Substitutions in a nanobody designed against a bacterial DUF2203 family protein

The starting design was a nanobody that lay across the strands of a bacterial DUF2203 family protein, with CDR2 reaching a neighbouring helix and the framework running alongside a loop near the target's N terminus. Binding was never measured, and all structures and effects described here were computed.

Target sequence: MKRNPGKKRKQQLIQVWSYDQTIKALPYLLEVIRSLRENYLAMQFANHRLNKISQRKERPDRSAFIAKQEAQIDSEAASSKYSQDIAELESMGMFIASPGNGVVAIPFIEENNWLGLSWNFITRIM

Starting nanobody sequence: QVQLVETGGGLVQPGGSLRLSCTASGFTGDIYYMTWYRQAPGKQRELVAVISGYTGQANYTDSVRGRFTISRDNTKNMVYLQMNSLKPEDTAVYYCNVNSGSSWGQGTQVTVSS

Co-folded model of the target and the binder:
Amino acid sequence: MKRNPGKKRKQQLIQVWSYDQTIKALPYLLEVIRSLRENYLAMQFANHRLNKISQRKERPDRSAFIAKQEAQIDSEAASSKYSQDIAELESMGMFIASPGNGVVAIPFIEENNWLGLSWNFITRIM
Amino acid sequence: QVQLVETGGGLVQPGGSLRLSCTASGFTGDIYYMTWYRQAPGKQRELVAVISGYTGQANYTDSVRGRFTISRDNTKNMVYLQMNSLKPEDTAVYYCNVNSGSSWGQGTQVTVSS
Repeated sequence: MKRNPGKKRKQQLIQVWSYDQTIKALPYLLEVIRSLRENYLAMQFANHRLNKISQRKERPDRSAFIAKQEAQIDSEAASSKYSQDIAELESMGMFIASPGNGVVAIPFIEENNWLGLSWNFITRIM
Repeated sequence: QVQLVETGGGLVQPGGSLRLSCTASGFTGDIYYMTWYRQAPGKQRELVAVISGYTGQANYTDSVRGRFTISRDNTKNMVYLQMNSLKPEDTAVYYCNVNSGSSWGQGTQVTVSS
């Protein structure tokens, strides 16, 4: 069966985290966020390599053909892992603000207000 | 200074529809998410819906899921709330917000009267 691309996405419930739940899950969350950033950047690098190969005006040789195929494979693999990381974070109710910088908002309630907690830990870890 | 302006409220019968709009002006920086809240008389402000600034993923409270749709215009700092199948329980002043900031607009009144 073919997908119907015009259908709306299934609506998800807001998932609110306590501060304590977030701290206990922090090692896991940091690993998923690290994976998100790494796969996003890998995808960007592979696409940049493809773009450079496509802009050459010389007749493609075997080396250029192989490099294009490798960059295409790298781009597809990174894109698949990136999509899995997005789905993982979104299934937990997180909001991705900047995948390249590893910034994710984690919703929680404080004093009857919904708050987002932003984690920019990737640059400090790496 | 950030200014939030909500519009589109009104009086409707149960089962009716309304579309709320919110304009965020004067905001600079990364938008992590945009949010709709509501506050009924004598109650605390409550979360209604949130939309991701980057992916457009939308999440809802259980009481509005399936009836309300949050969306945004990526080319503008605007967020919308399409409200269908309205119930008297949806009567409230509706507010938008960006990144759970401390700035609030005047809100827009939604009244669902049987």

Numbering is sequential along each chain and follows no antibody scheme. Binder Val50, Ser52 and Asn59 gathered around target Phe95. Binder Tyr32 rested on target Ala97, binder Tyr33 on target Ala105, Trp114 and Gly116, and binder Tyr54 on target Ile96 and Pro99. Binder Thr55 hydrogen-bonded to target Glu90, while binder Tyr60 paired backbone to backbone with target Gln12 and Ile14. Each variant was made from the best design so far, called the baseline.

Phenylalanine in place of Tyr33, together with aspartate in place of Ser52, was predicted to weaken binding greatly. No reliable arrangement of the complex emerged. The tyrosine had hydrogen-bonded to the backbone of target Gly116, and the serine had touched target Phe95. Either losing a hydroxyl or placing a negative charge near target Glu90 could have been responsible.

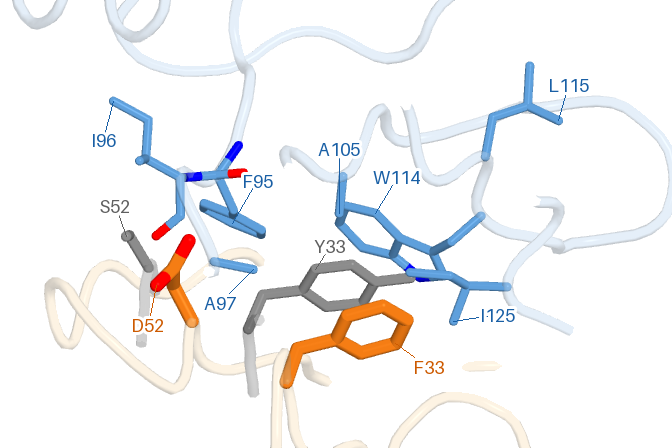
Phe33 and Asp52 near target Phe95, Ala105 and Trp114, with old side chains gray, new ones orange and target residues blue. Each close-up shows one of several predicted models, with close polar atoms joined by dashes; the text follows the consensus of the predictions, so the two can differ.

Asparagine in place of Gln57 was expected to enhance affinity, and this variant became the baseline. Glutamine had hydrogen-bonded to target Arg9 and Gln12, whereas the shorter amide only grazed target Glu90 and Phe95. Binder Arg65 gained a hydrogen bond to the backbone of target Gln11, but binder Tyr33 and Tyr37 lost theirs to target Gly116 and Trp114. These contacts did not readily explain the gain.

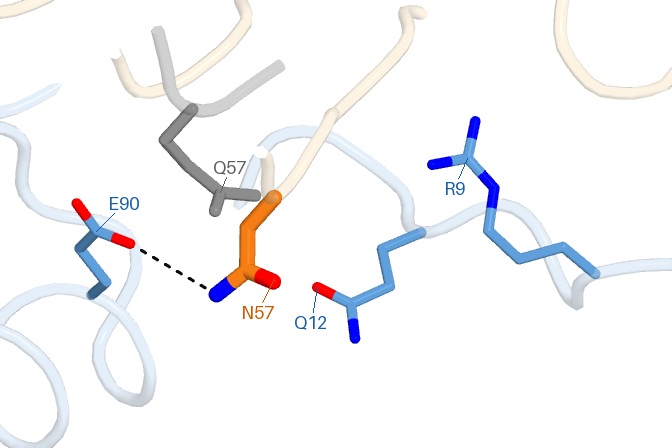
Asparagine in place of Gln57, with target Arg9, Gln12 and Glu90.

With asparagine in place of Ser52, predicted affinity fell sharply. The serine had sat against target Phe95, and without it the nanobody could not be placed with confidence. The site may have had too little room for an amide.

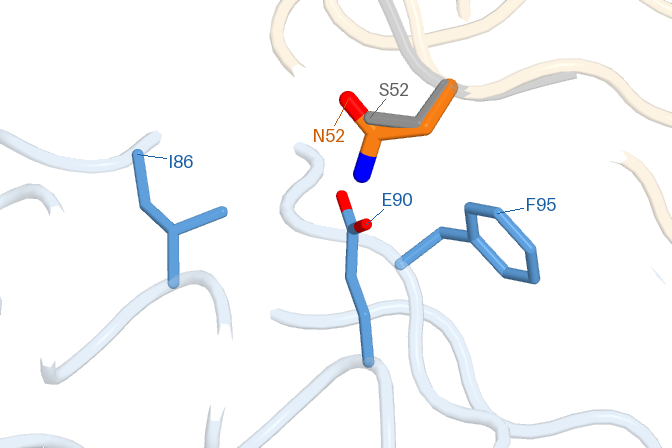
Asn52 overlaid on the baseline pose, with target Ile86, Glu90 and Phe95.

A variant carrying glutamate in place of Tyr33 and asparagine in place of Tyr54 was expected to bind far more weakly. Its position on the target was unresolved. In the baseline, Tyr33 had covered target Phe95 and Ala105, and Tyr54 had met target Ile96 and hydrogen-bonded to target Tyr82. Smaller polar groups probably suited this largely hydrophobic surface poorly.

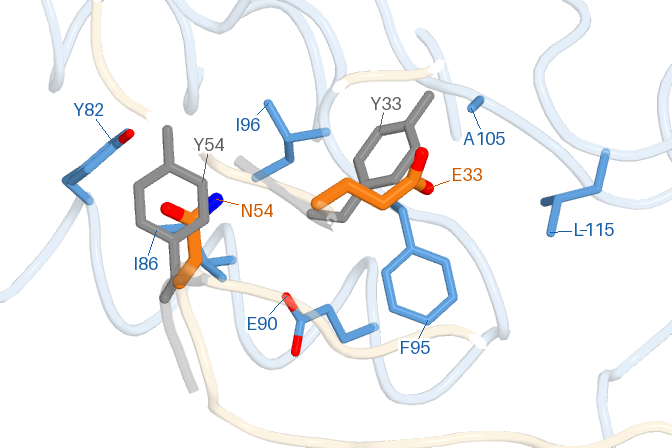
Glu33 and Asn54 overlaid on the baseline pose, with target Tyr82, Phe95, Ile96 and Ala105.

Alanine in place of Ser52 was predicted to reduce affinity severely. No dependable binding mode remained to compare with the serine's contact on target Phe95. Because alanine is essentially serine without its hydroxyl, crowding could not account for this result, suggesting that the position needed the hydroxyl as well as small size.

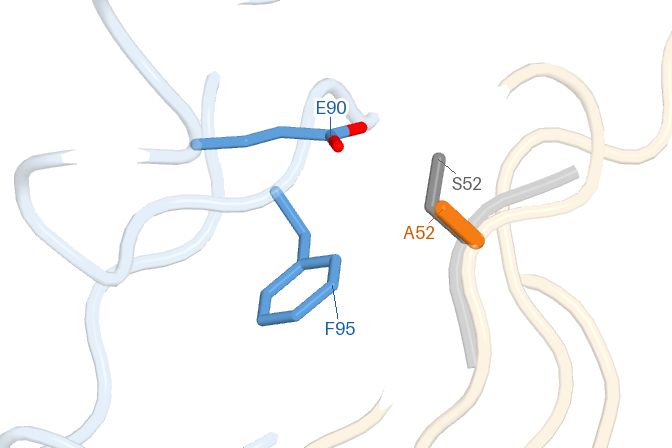
Ala52 overlaid on the baseline pose, with target Glu90 and Phe95.

Glutamate in place of Asp30 and glycine in place of Ser100 were together predicted to strengthen binding, and both were carried forward. Position 30 had no persistent target contact before or after. Ser100 had brushed target Leu115 and Gly116, while glycine made no lasting contact. Greater backbone freedom in CDR3 may have helped, but neither substitution could be credited individually.

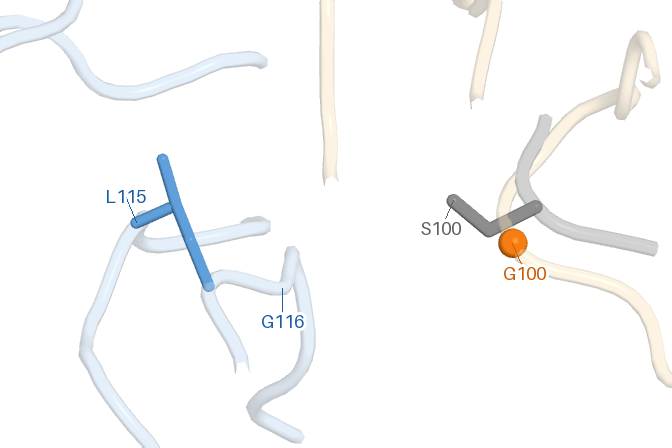
Glycine in place of Ser100, with target Leu115 and Gly116.

Aspartate in place of both Thr55 and Asn57 brought a large loss of expected affinity. Each original residue had hydrogen-bonded to target Glu90 in the new baseline, and the variant had no well-defined pose. An ionized aspartate side chain cannot donate such a bond and would probably repel the glutamate.

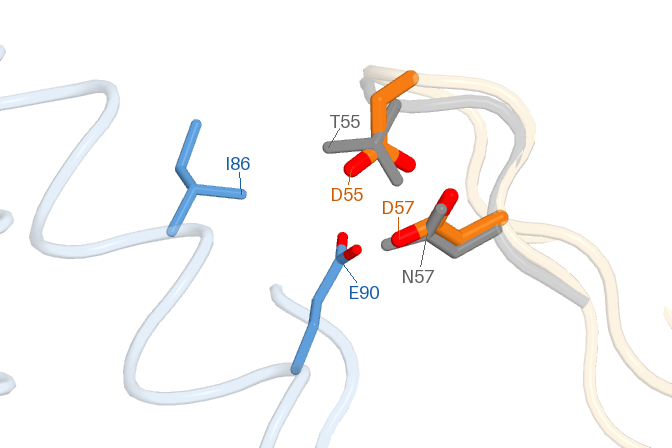
Asp55 and Asp57 overlaid on the baseline pose, with target Ile86 and Glu90.

Alanine in place of Thr35, combined with isoleucine in place of Val50, was expected to reduce affinity. Position 35 stayed clear of the target, and isoleucine kept valine's contact with target Phe95. Binder Tyr33 gained hydrogen bonds to target Glu90 and Ile96 but left target Ala105, while binder Ser52 and Asn57 lost their contacts with target Phe95 and Glu90, respectively. The extra bulk may have displaced its neighbours.

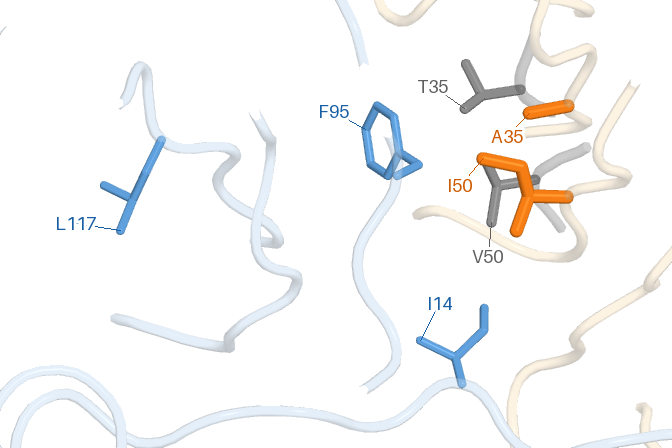
Ala35 and Ile50 in the binder, with target Ile14, Phe95 and Leu117.

Arginine in place of Tyr32 and threonine in place of Ser52 were predicted to weaken binding substantially. The tyrosine had lain over target Ala97, Ser98 and Pro99, whereas arginine hydrogen-bonded to the backbone of target Ile96 and Ala97. Threonine preserved a hydrogen bond that Ser52 now made to target Glu90. However, the nanobody shifted, separating binder Tyr33 from target Ala105 and binder Leu47 from target Ile14, and the new bonds apparently did not compensate.

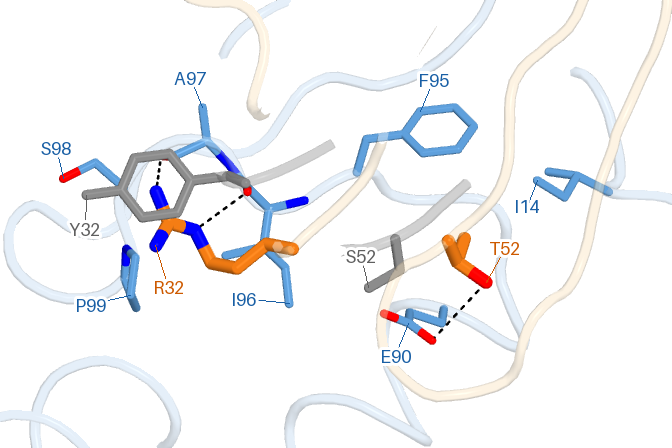
Arg32 and Thr52 in the binder, with target Glu90 and Phe95 through Pro99.

For tryptophan in place of Val50 with asparagine in place of Ala58, the prediction was weaker binding. The indole reached beyond target Phe95 to Ile14, Pro107 and Leu117, while position 58 remained peripheral. The nanobody moved, perhaps to accommodate the ring. Binder Tyr32 exchanged target Ala97 and Pro99 for target Asn101 and Val103, and binder Tyr33 came off target Phe95.

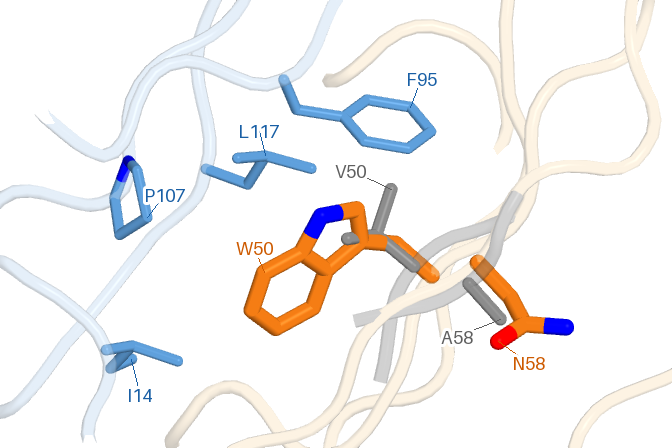
Trp50 and Asn58 with target Ile14, Phe95, Pro107 and Leu117, the baseline binder overlaid on the variant's pose.

Methionine in place of Ser52 and isoleucine in place of Asn59 were expected to reduce affinity greatly. The variant's orientation was uncertain. Methionine could not reproduce the serine's hydrogen bond to target Glu90, which may have been enough to explain the result. The effect of replacing Asn59, which had lain against target Gln12, Leu13, Ile14 and Phe95, could not be separated.

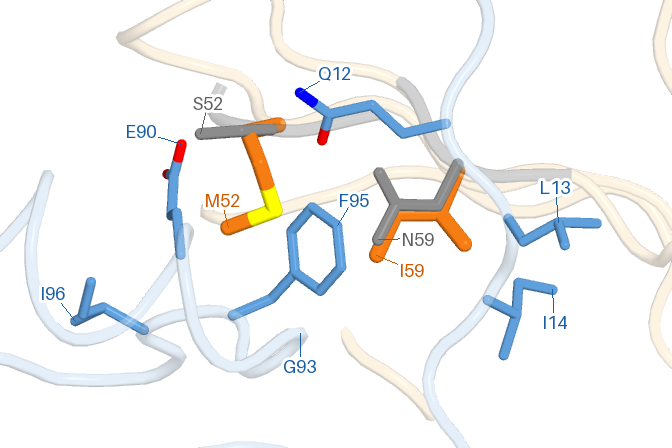
Met52 and Ile59 overlaid on the baseline pose, with target Gln12, Ile14, Glu90 and Phe95.

Isoleucine in place of both Tyr32 and Tyr54 made predicted binding much weaker. Tyr32 had covered target Ala97 through Pro99, and Tyr54 had nestled among target Tyr82, Ile86 and Ile96. No trustworthy placement was found, suggesting that hydrophobicity alone could not replace a broad ring at one or both positions.

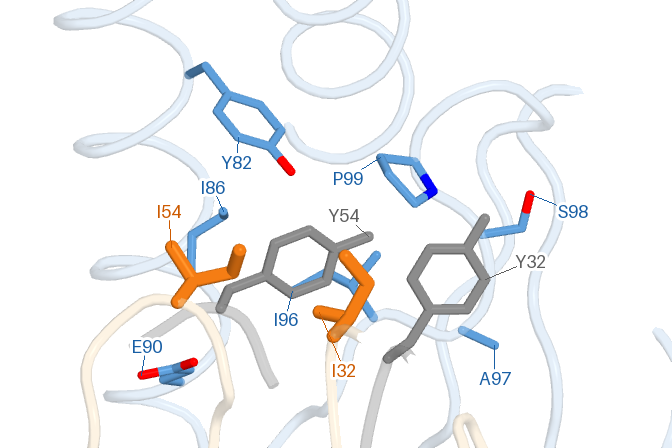
Ile32 and Ile54 in the binder, with target Tyr82, Ile86, Ile96 and Pro99.

Lysine in place of Tyr32, paired with valine in place of Tyr54, was predicted to weaken binding severely. The complex was again poorly defined. A flexible charged chain seemed a poor match for target Ala97 and Pro99, and valine may have been too short to bridge target Ile86 and Ile96.

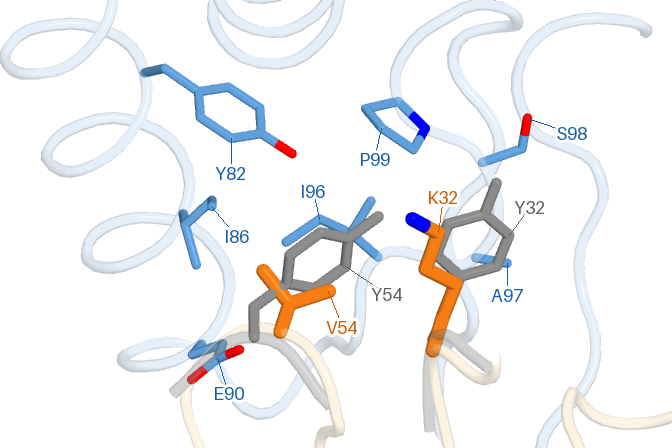
Lys32 and Val54 overlaid on the baseline pose, with target Ile86, Ile96, Ala97 and Pro99.

Serine in place of both Gly100 and Gly101 was expected to reduce affinity. Neither glycine had consistently touched the target. Ser100 only skimmed target Leu117, Ser101 made no lasting contact, and binder Asn57 lost its hydrogen bond to target Glu90. The result was compatible with a preference for glycine in this part of CDR3, without isolating either position.

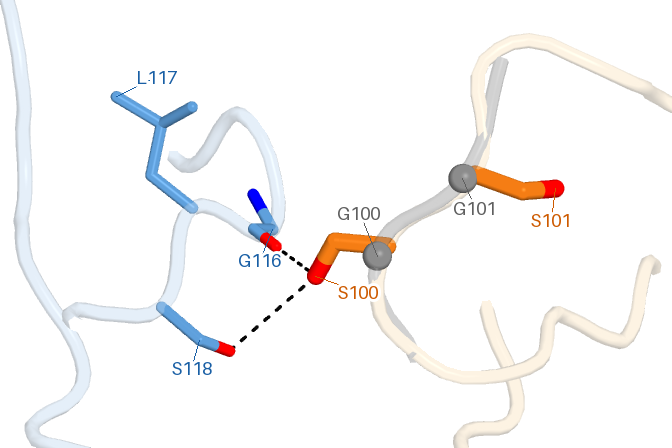
Ser100 and Ser101 with target Gly116, Leu117 and Ser118, the baseline binder overlaid on the variant's pose.

Histidine in place of Tyr33, combined with threonine in place of Asn59, was expected to enhance affinity, and both entered the baseline. Histidine gave up target Ala105 but kept target Phe95 and Ala97 and hydrogen-bonded to the backbone of target Ile96. A compact ring with polar nitrogens plausibly suited this strand edge. Threonine retained target Gln12, Leu13 and Ile14 while releasing target Phe95. Binder Tyr32 also left target Ala97, and binder Ser52 left target Phe95. Which substitution supplied the gain remained unknown.

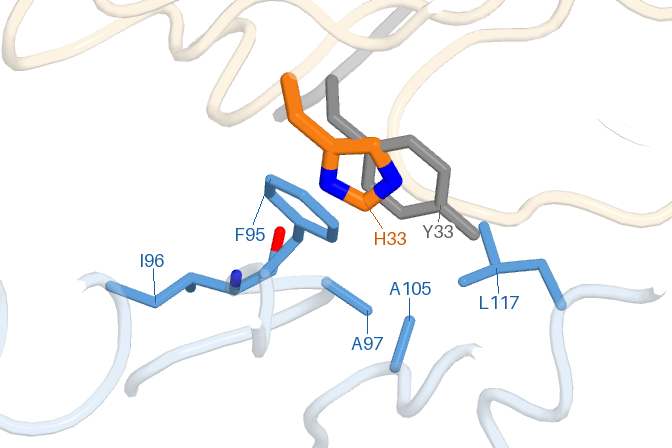
Histidine in place of Tyr33, with target Phe95, Ile96, Ala97 and Ala105.

Leucine in place of Val50 was predicted to weaken binding. It kept target Phe95 and added target Leu117, and binder Ser52 regained target Phe95, so the contacts did not explain the loss. Every variant with a larger residue here had fared worse, hinting that valine already filled the available space.

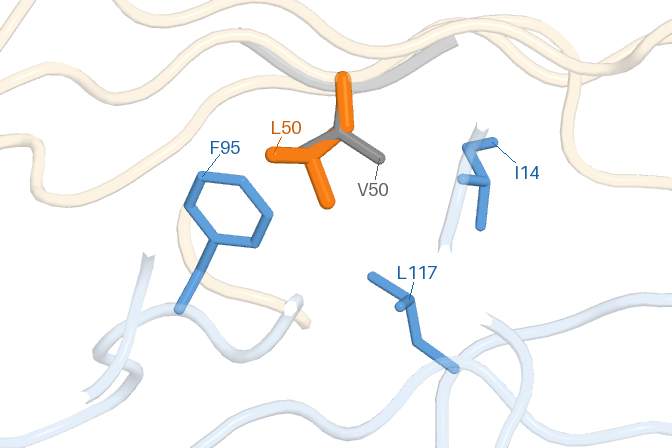
Leucine in place of Val50, with target Ile14, Phe95 and Leu117.

With phenylalanine in place of Tyr54 and proline in place of Ala58, expected affinity dropped steeply. Tyr54 had hydrogen-bonded to target Ser83 and leaned on target Ile86, but phenylalanine met target Trp17 in an altered pose. Proline lost alanine's faint contact with target Gln12, and binder His33, Gln44 and Leu47 parted from target Ala97, Trp114 and Leu115, respectively. The missing hydroxyl or proline's constraint on the backbone could have caused the shift.

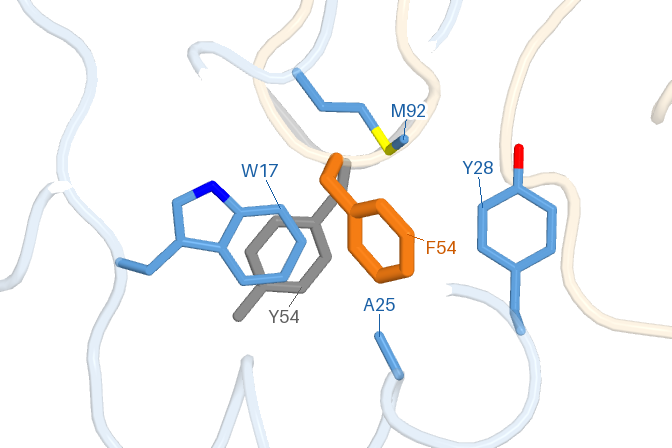
Phe54 with target Trp17, Ala25, Tyr28 and Met92, the baseline binder overlaid on the variant's pose.

Asparagine in place of both Ser52 and Gly100 was predicted to reduce affinity greatly. No credible pose remained. Ser52 had hydrogen-bonded to target Glu90, and the backbone of Gly100 to target Trp119. Since Asn52 alone had been damaging earlier, this variant revealed little about position 100.

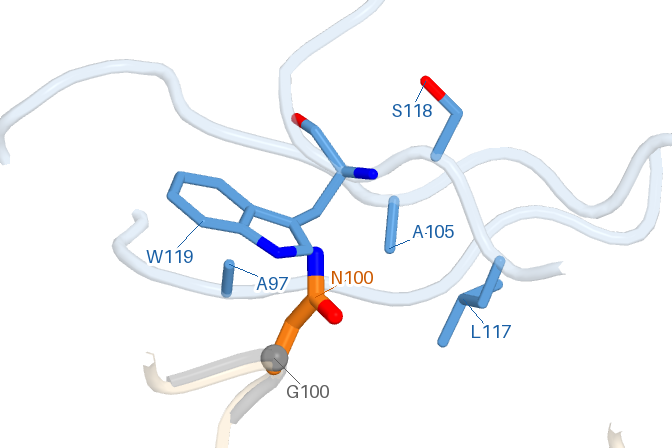
Asn100 overlaid on the baseline pose, with target Leu117, Ser118 and Trp119.

Asparagine in place of Ser52, now alone on this baseline, was again expected to weaken binding sharply. The nanobody could not be positioned reliably. Although an amide can donate hydrogen bonds, it probably could not meet target Glu90 with the geometry of the short serine side chain.

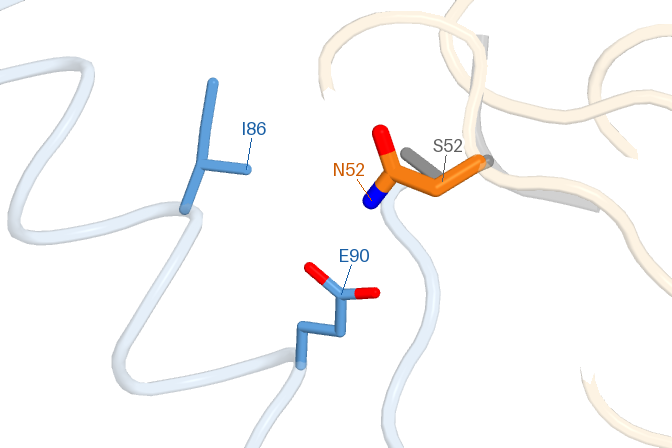
Asparagine in place of Ser52, with target Ile86 and Glu90.

The best design overall carried glutamate in place of Asp30, histidine in place of Tyr33, asparagine in place of Gln57, threonine in place of Asn59 and glycine in place of Ser100. It was predicted to bind far more strongly than the starting design, and its interface was modelled with moderate confidence.

Final nanobody sequence: QVQLVETGGGLVQPGGSLRLSCTASGFTGEIYHMTWYRQAPGKQRELVAVISGYTGNATYTDSVRGRFTISRDNTKNMVYLQMNSLKPEDTAVYYCNVNGGSSWGQGTQVTVSS

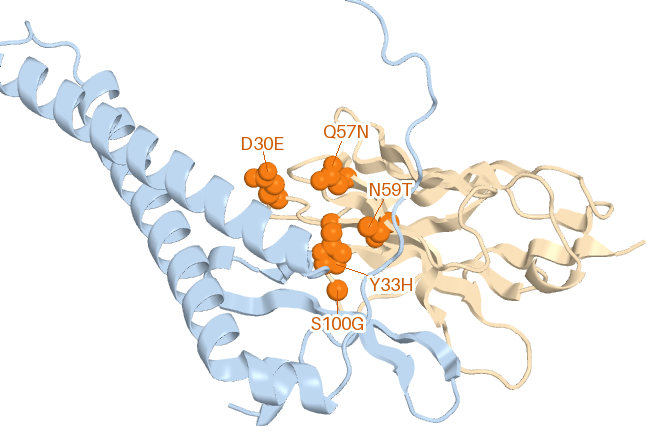
The final complex, with the target pale blue, the binder pale orange and side chains that differ from the start as orange spheres.

Overall, the predictions favored a binder that covered the target strand from Phe95 to Ala97 with modestly sized side chains and offered neutral hydrogen-bond donors to target Glu90. Binder Val50 and His33 served the first role, and Ser52 and Thr55 the second. Serine at 52 and valine at 50 were supported by single substitutions, as was asparagine over glutamine at 57. Paired substitutions favored histidine at 33 with threonine at 59, glycine at 100, and tyrosines at 32 and 54, facing target Pro99 and the target helix at Ser83 and Ile86, respectively. Binder Leu47, Tyr60 and Arg65, never varied, held target Leu115 and the target loop from Gln11 to Ile14. The predictions disfavored acidic groups near target Glu90, added bulk at binder position 50, joint removal of the rings at 32 and 54, and every replacement tried for binder Ser52.